The target is a DUF4142 domain-containing protein, and the binder is a nanobody; residues in both chains are numbered sequentially from the first one shown.

Target sequence: MKRLLIASGFAIVLASSAFGQSAAEKTGVNSLIGVAPKTEDFVTEAAASDMFEIASSKLALERSDDATKTFAQQMITDHQKTTEEIKALVSAGKVKATIPTDMSKSERNMLDKLQKLQGDDFVKQYHSDQEEAHEAAVDLFKRYGDGGDNADLKAWAAKTRPALEHHLQMAKDLNK

Starting nanobody sequence: EVQLVESGGGLVQAGGSLRLSCVASGITISDRTMAWYRQPPGNERDWVATINPDNKMYADSVKGRFTVSRDNAKNTLYLQMNSLEPEDTATYYCWDYEDSIWGQGTLVTVSS

Computed backbone of the complex, before any changes:
């Protein structure tokens, strides 16, 4: 009798195709295991995140207390700057990617929820959304800054991450 | 070379005041976002205050007691700390947002 011995190894099978890696990013597998997205997915996620930050912060300028309004103005200014910097890298030919014209469906749903809220309910939800969004942005920029596949964008992500960490610290303080 | 140099730390009694200074060289701080952080003994760095050309922001734990300001002619950032509490004991750092430059820190000890 031939006995087949199957050695149990913990092998992480990373999808090698562009489709498989994009699916791993969209499903959150890359974030769970600390793997960088492809350049196209990074640009999409970063630019869409900026759109959400700017749109949600414009609502906060209308609907929030003074401390939250001051935070929101900072978010508008700083996330407009990151979007301009991504656009510059693409337009200079250093980064091959399409910049999205709309935020993701998930981000649209978050914004639609905020648009229905007023007063303290709006402020609570906005603070929670800001902490969550900046945790995701810090993770995204860490993963790409550590392992991104475009040298110029990788360096830019690493340079930009401390600014997002600063935003996260302020958001955590607001969401106390 | 770009440097941020903090000074003004020391030992102070609870309820007292100190003013910290951060002198910048190699950059001009007038149109930048600058921040103060502090690191309590054995803990991570915590955000304290941020200043940009238009606004100032404060952590909830220091609001009403601390004031961030700058003197653009001296290229110097300040943190005025009033009504100090023992929990304010930390090494205080200034930080430049645009280039992520840290100073070496200045120790503040608040005795009860």
């Amino acid at each position: 009798m031939k006995r087949l011995l199957i050695a149990s190894g913990f092998a992480i099978v990373l999808a090698s195709s562009a489709f498989g890696q994009s699916a791993a990013e969209k499903t959150g597998v890359n974030s769970l295991i600390g793997v960088a997205p492809k350049t196209e997915d990074f640009v999409t996620e970063a630019a869409a995140s900026d759109m959400f930050e700017i749109a949600s912060s414009k609502l906060a300028l209308e609907r929030s207390d003074d401390a939250t309004k001051t935070f929101a103005q900072q978010m508008i200014t700083d996330h407009q700057k990151t979007t301009e910097e991504i656009k510059a890298l693409v337009s200079a030919g250093k980064v091959k990617a399409t910049i999205p014209t709309d935020m993701s469906k998930s981000e649209r749903n978050m914004l639609d929820k905020l648009q229905k809220l007023q007063g303290d309910d709006f402020v609570k939800q906005y603070h929670s959304d800001q902490e969550e969004a900046h945790e995701a942005a810090v993770d995204l920029f860490k993963r790409y800054g550590d392992g991104g596949d475009n040298a110029d964008l990788k360096a830019w992500a690493a340079k930009t991450r401390p600014a997002l960490e600063h935003h996260l610290q302020m958001a955590k303080d607001l969401n106390k | 070379e770009v440097q941020l140099v903090e000074s003004g730390g020391g030992l102070v009694q609870a309820g007292g005041s100190l003013r910290l200074s951060c002198v910048a060289s190699g950059i001009t701080i007038s149109d930048r976002t600058m921040a103060w952080y502090r690191q309590p003994p054995g803990n991570e760095r915590d955000w304290v205050a941020t200043i940009n050309p238009d606004n100032k922001m404060y952590a909830d734990s220091v609001k009403g007691r601390f004031t961030v300001s700058r003197d653009n002619a001296k290229n110097t950032l300040y943190l005025q700390m009033n009504s100090l509490e023992p929990e304010d004991t930390a090494t205080y750092y200034c930080w430049d947002y645009e280039d992520s430059i840290w100073g070496q820190g200045t120790l503040v000890t608040v005795s009860s």

Everything said here about structure and affinity comes from computer predictions of the complex, judged at the binding interface, and not from laboratory measurement.

What happens if three binder residues change at once: Asn55His + Met57Phe in CDR2 and Tyr97His in CDR3? In the starting design, Asn55 packs against the target's Thr70, and Met57 against Thr70 and Met170. Tyr97 is busier, hydrogen-bonding to the target's Asp78 and His167 while lying against Asp78, Ala163 and His166. Together, the substitutions are expected to reduce affinity, so the starting design remains the best design so far. The binder shifts on the target. His55 now meets Ala67, Phe57 reaches Met170, Asp173 and Leu174, and His97 bonds to Asp78 and His166. Framework residue Tyr37 loses its hydrogen bond to His166, which may outweigh the new contacts.

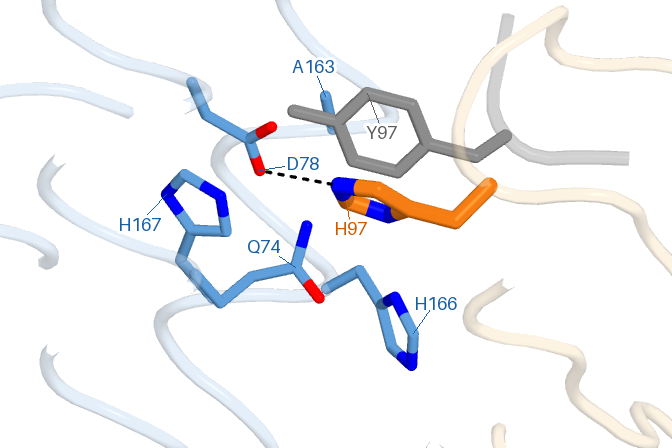
Tyr97His, with the old side chain in gray, the new one in orange and the target's Gln74, Asp78, Ala163, His166 and His167 in blue. The close-ups each come from a single predicted structure, whose polar contacts are dashed; the discussion ignores those that don't recur across predictions.

Suppose Tyr97 stays, and the round keeps to CDR2 with Asn52Leu + Asn55His + Met57Phe. Does a greasier loop suit this surface? The new element is at position 52, where Asn hydrogen-bonds to the target's Gln74. The combination is expected to reduce affinity by a large margin, and it is set aside. The prediction settles on no reliable placement, so there are no new contacts to read. One plausible factor is that Leu52 cannot replace the hydrogen bond Asn52 made, but the three changes can't be separated.

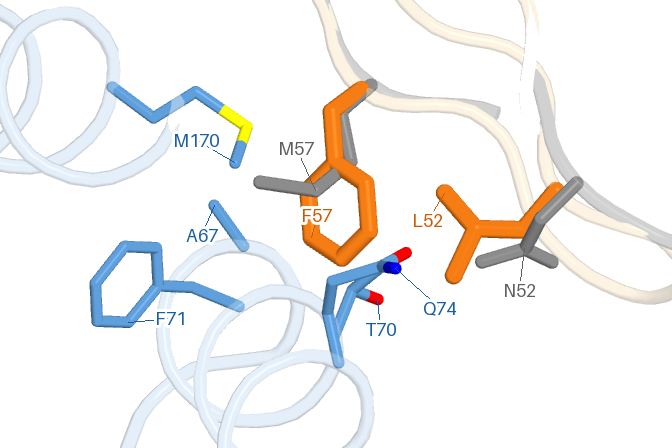
Asn52Leu and Met57Phe, laid onto the earlier design's pose, near the target's Ala67, Thr70, Phe71, Gln74 and Met170.

Now try something smaller at the same spot: Asn52Ser + Pro53Gly. Asn52 holds Gln74 of the target, while Pro53 has no lasting contact with it. Can trimming both side chains matter? This pair is expected to enhance affinity greatly, and it becomes the best design so far. Ser52 keeps the hydrogen bond to Gln74, and the neighboring Met57 now packs against Gln74 too. Gly53 still makes no steady contact. Perhaps the smaller, more flexible pair lets the loop settle closer, though the contacts alone hardly explain so large a gain.

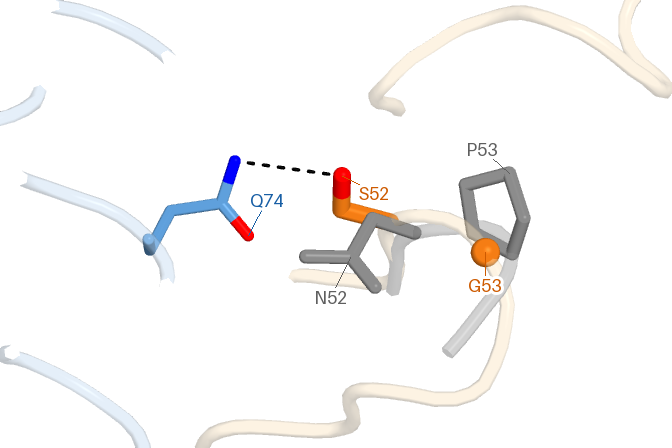
Asn52Ser and Pro53Gly beside the target's Gln74.

What if polar groups give way to nonpolar ones across the interface, with Thr50Ile + Met57Phe + Tyr97Phe + Ser100Ile? Thr50 hydrogen-bonds to the target's His166 and packs on it. Met57 touches Thr70 and Gln74, Tyr97 bonds to Asp78 and His167, and Ser100 rests on Pro162. A large loss is predicted: the set is expected to reduce affinity and is not kept. No dependable pose emerges. Ile50 and Phe97 both lack the hydroxyl group of the residue they replace, so lost hydrogen bonds are a reasonable suspect.

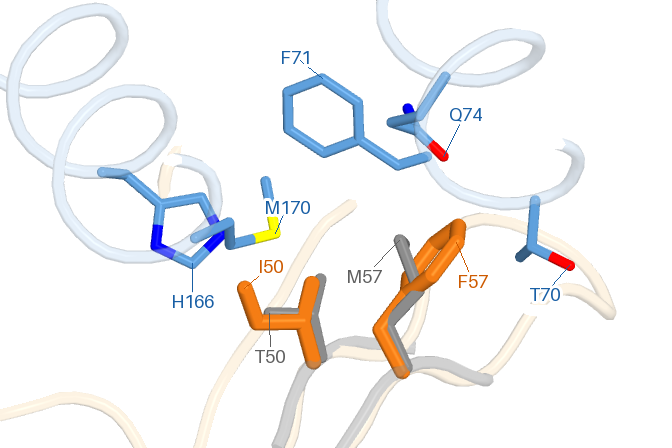
Thr50Ile and Met57Phe, laid onto the earlier design's pose, near the target's Thr70, Phe71, Gln74, His166 and Met170.

Consider charge next. Glu98 in CDR3 forms a salt bridge with the target's Lys81, and its backbone hydrogen-bonds to Lys159. Tyr58 only grazes Asp173, and Ser100 sits against Pro162. How does the design take Tyr58His + Glu98Asn + Ser100Asn? Poorly, by prediction: affinity is expected to fall by a wide margin, and the best design so far is unchanged. His58 and Asn100 touch much what their predecessors did, but Asn98 has only a marginal contact with Lys81. The neutral Asn cannot form the salt bridge, which is the clearest loss among the three changes.

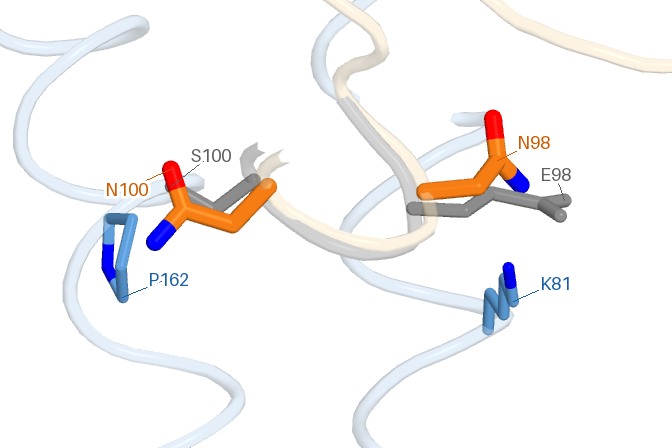
Glu98Asn and Ser100Asn near the target's Lys81 and Pro162.

Two earlier ideas now return in new company: Ser52Leu + Tyr97His + Glu98Asp. At stake are Ser52's hydrogen bond to Gln74, Tyr97's bonds to Asp78 and His167, and Glu98's salt bridge with Lys81. Is that too much to give up? Apparently not, since this trio is expected to enhance affinity and is carried forward. The pose shifts. Leu52 lies against the target's Thr70, Phe71, Gln74 and Met170, His97 bonds to Asp78 and His166, and Asp98 bonds to Gln74, even though its negative charge sits close to that of Asp78. CDR1 residue Thr33 also gains a bond to Gln74. The broad nonpolar contact of Leu52 probably helps offset what is lost, but no single substitution can claim the gain.

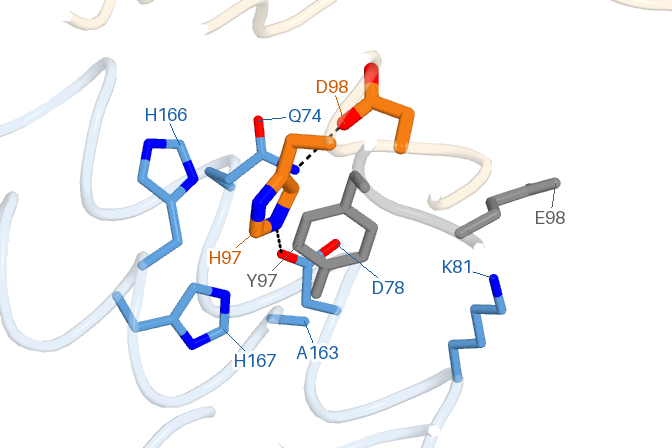
Tyr97His and Glu98Asp near the target's Gln74, Asp78, Lys81, Ala163, His166 and His167.

Asp98 now lies uncomfortably near the target's Asp78. Would a neutral residue there be better, in the pair Gly53Thr + Asp98Ser? Gly53 merely brushes Thr70, while Asp98 hydrogen-bonds to Gln74. The pair is expected to reduce affinity, so the earlier residues stay. Thr53 adds nothing beyond the same faint touch, and Ser98 gives up Gln74 for slight contact with Lys81. Losing the hydrogen bond seems to cost more than easing the charge clash returns.

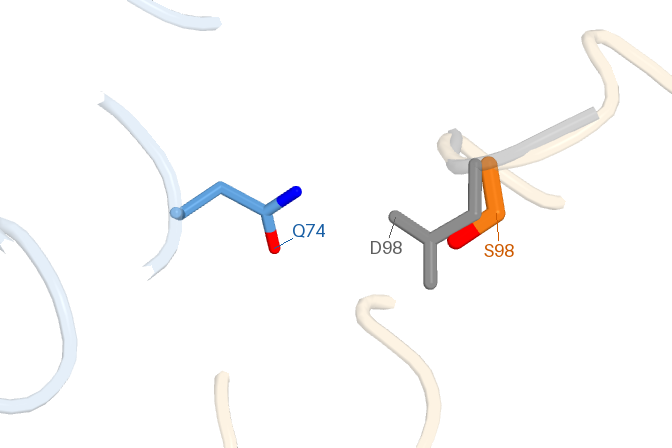
Asp98Ser near the target's Gln74.

Can extra contacts make up for lost ones? The round is Ala35Pro + Gly53Gln + Asn55Thr + Asp98His. Ala35, in CDR1, hardly reaches the target's His166, and Gly53 hardly reaches Thr70. Asn55's side chain hydrogen-bonds to the backbone of Ala67, and Asp98 bonds to Gln74. Affinity is again expected to be reduced, and the best design so far holds. Pro35 now packs on His166, Gln53 on Thr70 and Thr55 on Ala67, while the backbone of His98 bonds to Lys81. Still, the side-chain hydrogen bonds of Asn55 and Asp98 are gone, which may explain part of the decline.

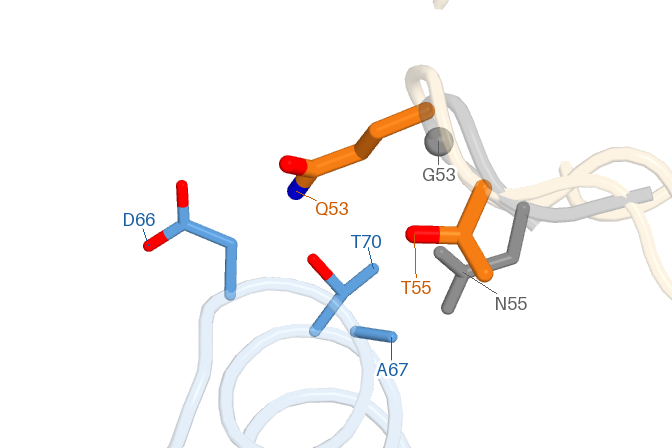
Gly53Gln and Asn55Thr near the target's Asp66, Ala67 and Thr70.

What do longer, charged side chains do at the heart of CDR3, in His97Arg + Asp98Glu? His97 bonds to the target's Asp78 and His166 and packs on Ala163 and His166; Asp98 bonds to Gln74. On paper, Arg could pair with the negative Asp78. The prediction says otherwise: the two are expected to reduce affinity strongly, and both are dropped. No trustworthy pose results, so the cause stays open, though the added length of both side chains may be hard to fit here.

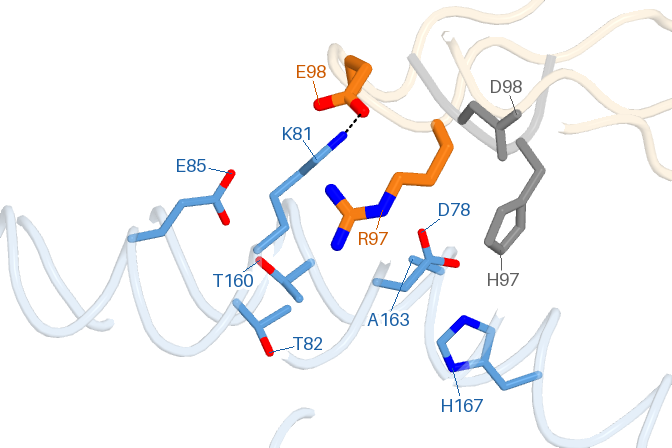
His97Arg and Asp98Glu near the target's Asp78, Lys81, Thr82, Glu85, Thr160, Ala163 and His167.

Thr50 is small and polar, bonding to the target's His166 and packing on His166 and Met170. Could an aromatic ring use that space better, in the pair Thr50Phe + Asp98Leu? Affinity is expected to drop far below that of the best design so far, which therefore stands. The placement is again unreliable. Both newcomers are nonpolar, and neither can make the side-chain hydrogen bond of the residue it replaces, a likely part of the problem.

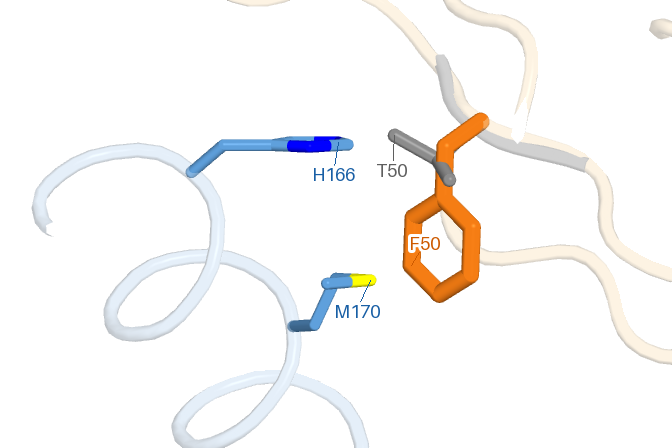
Thr50Phe, laid onto the earlier design's pose, near the target's His166 and Met170.

How much change can CDR1 and CDR3 absorb together? Take Thr33Asn + Ala35Gln + Trp95Tyr + His97Leu. Thr33 bonds to the target's Gln74, Ala35 scarcely meets His166, Trp95 packs on Pro162 and His166, and His97 has its bonds to Asp78 and His166. The set is expected to reduce affinity severely and goes no further. The binder takes up a different pose altogether: Gln35 bonds to Gln73, Tyr95 to Gln80, and Leu97 lies against Lys58 and Ile76, while Asn33 has only weak contact with Leu61 and Glu62. Leu97 cannot form the hydrogen bonds of His97, which may be one reason the original site is abandoned.

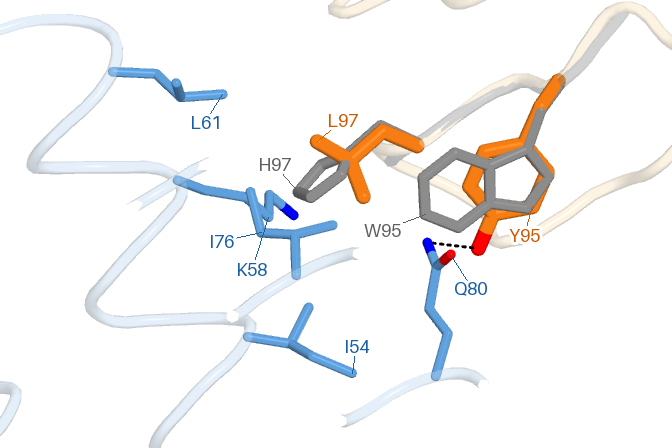
Trp95Tyr and His97Leu, with the old binder laid onto the new pose, near the target's Ile54, Lys58, Leu61, Ile76 and Gln80.

Return to CDR2 with four substitutions, Asp54Lys + Asn55His + Lys56Pro + Met57Phe. Asp54 and Lys56 have no steady contact with the target. Asn55 bonds to the backbone of Ala67, and Met57 packs on Met170, Asp173 and Leu174. His55 and Phe57 have appeared in losing sets before; do they fare differently now? They do, as this combination is expected to enhance affinity and becomes the best design so far. Lys54 forms a salt bridge with the target's Asp66, and His55 bonds to Asp66 while packing on Asp66, Ala67 and Thr70. Phe57 keeps the contacts of Met57. A positive charge facing Asp66 is a sensible explanation, although the four changes arrive together.

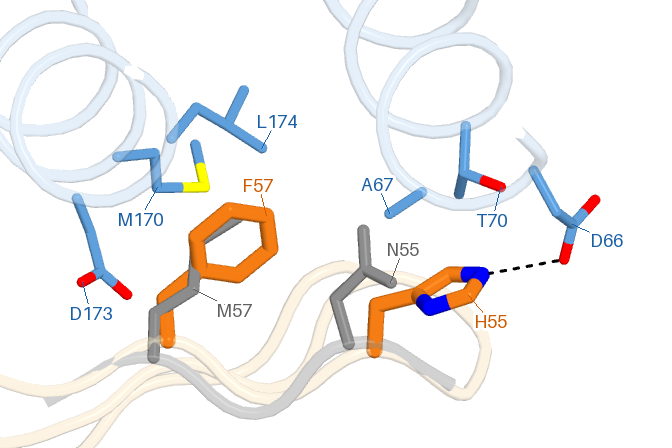
Asn55His and Met57Phe near the target's Asp66, Ala67, Thr70, Met170, Asp173 and Leu174.

Does position 97 tolerate a negative charge? This round tests His97Glu + Ser100Asn. His97 still bonds to the target's Asp78 and His166, whereas Ser100 no longer has a steady contact. The pair is expected to reduce affinity and is left behind. Glu97 bonds to Gln74 and packs on His166, but its charge sits close to the like charge of Asp78, a probable source of repulsion. Asn100 offers only a slight touch on Lys159.

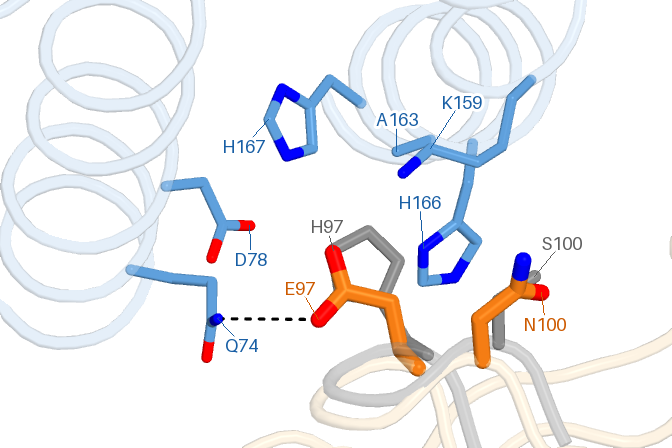
His97Glu and Ser100Asn near the target's Gln74, Asp78, Lys159, Ala163, His166 and His167.

How particular is the pocket around residue 52? Leu52Ile barely alters size or polarity, and it comes with Gly53Pro + Asp98Glu. Leu52 packs on the target's Thr70, Phe71 and Gln74, Gly53 grazes Thr70, and Asp98 bonds to Gln74. A decline is predicted: the trio is expected to reduce affinity, so Leu, Gly and Asp remain. Ile52 loses Phe71 but touches Met170, and the backbone of Glu98 bonds to Lys81. Farther off, Lys54 loses its salt bridge with Asp66, and His55 its hydrogen bond there. Those losses offer a likely reason, whichever substitution sets them off.

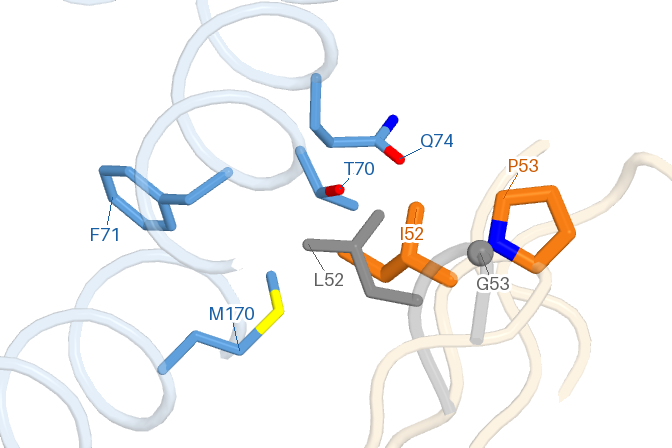
Leu52Ile and Gly53Pro near the target's Thr70, Phe71, Gln74 and Met170.

What about Thr50Met + Phe57Trp + Trp95Asp + His97Lys? These replace Thr50, which bonds to the target's His166; Phe57, on Met170, Asp173 and Leu174; Trp95, on Pro162 and His166; and His97, which bonds to Asp78 and His166. A steep loss follows in the prediction, with affinity expected to be much reduced and nothing carried forward. No stable pose is found. Swapping the large aromatic Trp95 for a small, charged Asp probably removes useful packing, but the blame can't be divided.

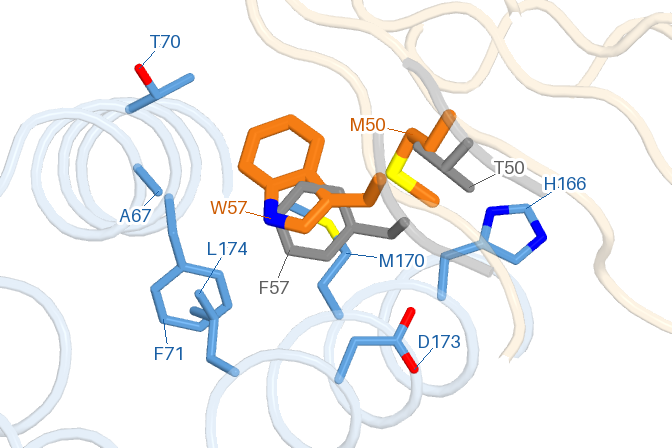
Thr50Met and Phe57Trp near the target's Ala67, Thr70, Phe71, His166, Met170, Asp173 and Leu174.

Are the recent CDR2 residues needed once the loop is in place? The round tries Lys54Gln + His55Leu + Phe57Met, along with His97Pro. Lys54 and His55 both engage the target's Asp66, Phe57 covers Met170, Asp173 and Leu174, and His97 bonds to Asp78 and His166. Undoing them together is expected to reduce affinity by a large amount, and the best design so far keeps all four residues. Gln54 finds no steady partner, Leu55 retains only Ala67, and Pro97 barely meets His166. Met57, by contrast, touches the same three residues as Phe57. The loss of charged and polar contacts is the likelier cause.

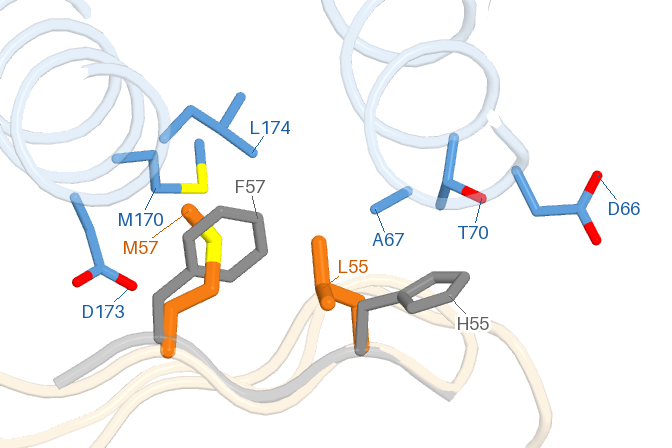
His55Leu and Phe57Met near the target's Asp66, Ala67, Thr70, Met170, Asp173 and Leu174.

Can position 52 hold something larger than Leu? Leu52Trp is joined by Phe57Asp + Tyr58Phe. Leu52 packs on the target's Thr70, Phe71 and Gln74, Phe57 on Met170, Asp173 and Leu174, and the backbone of Tyr58 bonds to Asp173. The trio is expected to reduce affinity drastically and is rejected. Without a dependable pose the contacts cannot settle why, but Asp57 would bring a negative charge toward Asp173 in place of a nonpolar ring, a poor match in principle.

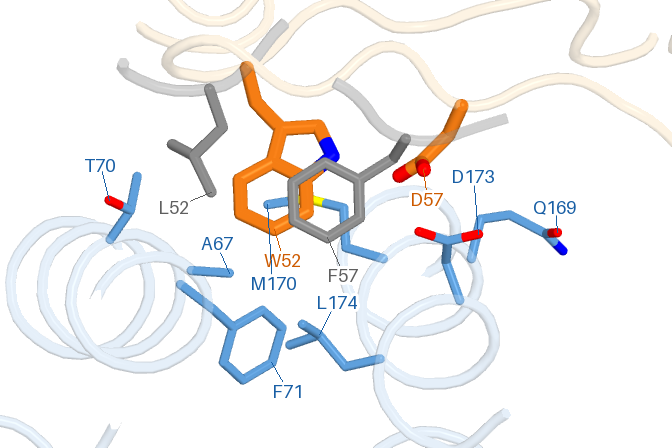
Leu52Trp and Phe57Asp near the target's Ala67, Thr70, Phe71, Gln169, Met170, Asp173 and Leu174.

If a negative charge is a doubtful neighbor for Asp173, what about a polar ring, with Phe57His + Tyr58Asn? Phe57 packs on Met170, Asp173 and Leu174, and Tyr58 reaches Asp173 through its backbone. The pair is expected to leave affinity about the same, so the best design so far is retained. His57 keeps all the packing and adds a hydrogen bond to Asp173, while Asn58 has only faint contact there. One gain and one loss at the same target residue may roughly cancel.

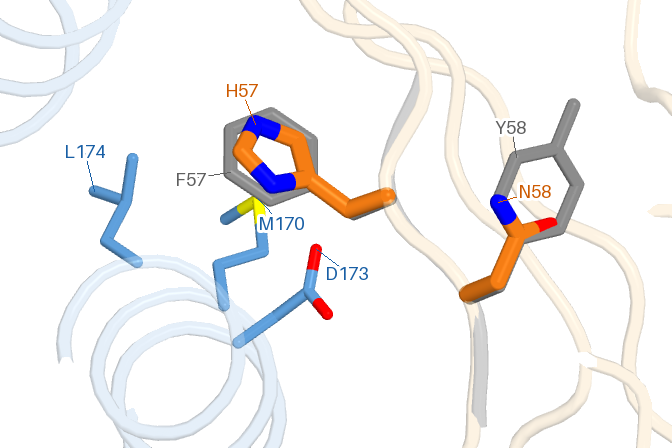
Phe57His and Tyr58Asn near the target's Met170, Asp173 and Leu174.

The overall best is therefore the design formed when Lys54, His55, Pro56 and Phe57 joined Leu52, Gly53, His97 and Asp98. Its affinity is expected to be greatly enhanced over that of the starting nanobody.

Final nanobody sequence: EVQLVESGGGLVQAGGSLRLSCVASGITISDRTMAWYRQPPGNERDWVATILGKHPFYADSVKGRFTVSRDNAKNTLYLQMNSLEPEDTATYYCWDHDDSIWGQGTLVTVSS

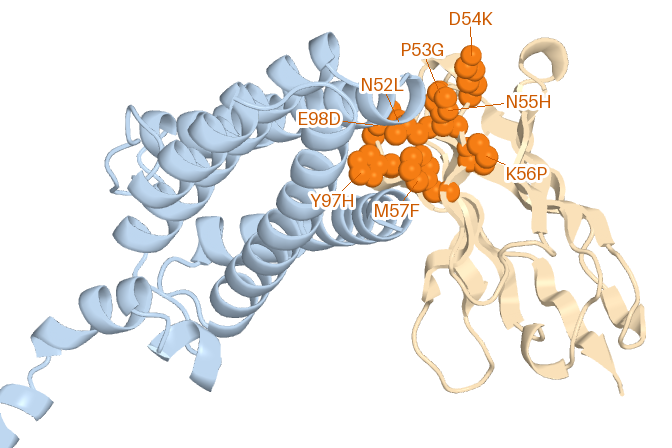
The whole final complex, with the target in pale blue, the binder in pale orange and the side chains that differ from the start as orange spheres.

What, then, does this target want from a binder? The predictions favor a CDR2 that presents a medium-sized nonpolar residue at 52, over Thr70, Phe71 and Gln74. Leu serves there in the final setting, yet it fails in an earlier combination, so its neighbors matter. Gly suits position 53, where every later replacement belongs to a losing set. Lys54 and His55 answer the negative Asp66, and position 57 favors a ring, Phe or perhaps His, against Met170 and Leu174.

In the framework, Asp60 and Lys63 form salt bridges with the target's Lys176 and Asp173, and are worth keeping. Thr50 should stay small and able to hydrogen-bond to His166; Ile, Phe and Met all appear only in sets with large predicted losses. In CDR3, Trp95 supplies aromatic packing on Pro162 and His166. His97 reaches both Asp78 and His166, and Asp98 holds Gln74 despite its nearness to Asp78.

The patterns to avoid are nonpolar residues where hydrogen bonds are made, at 50, 97 and 98, and added negative charge near Asp78 or Asp173. These remain leanings and not rules, because every round changes at least two residues and no substitution is tested alone.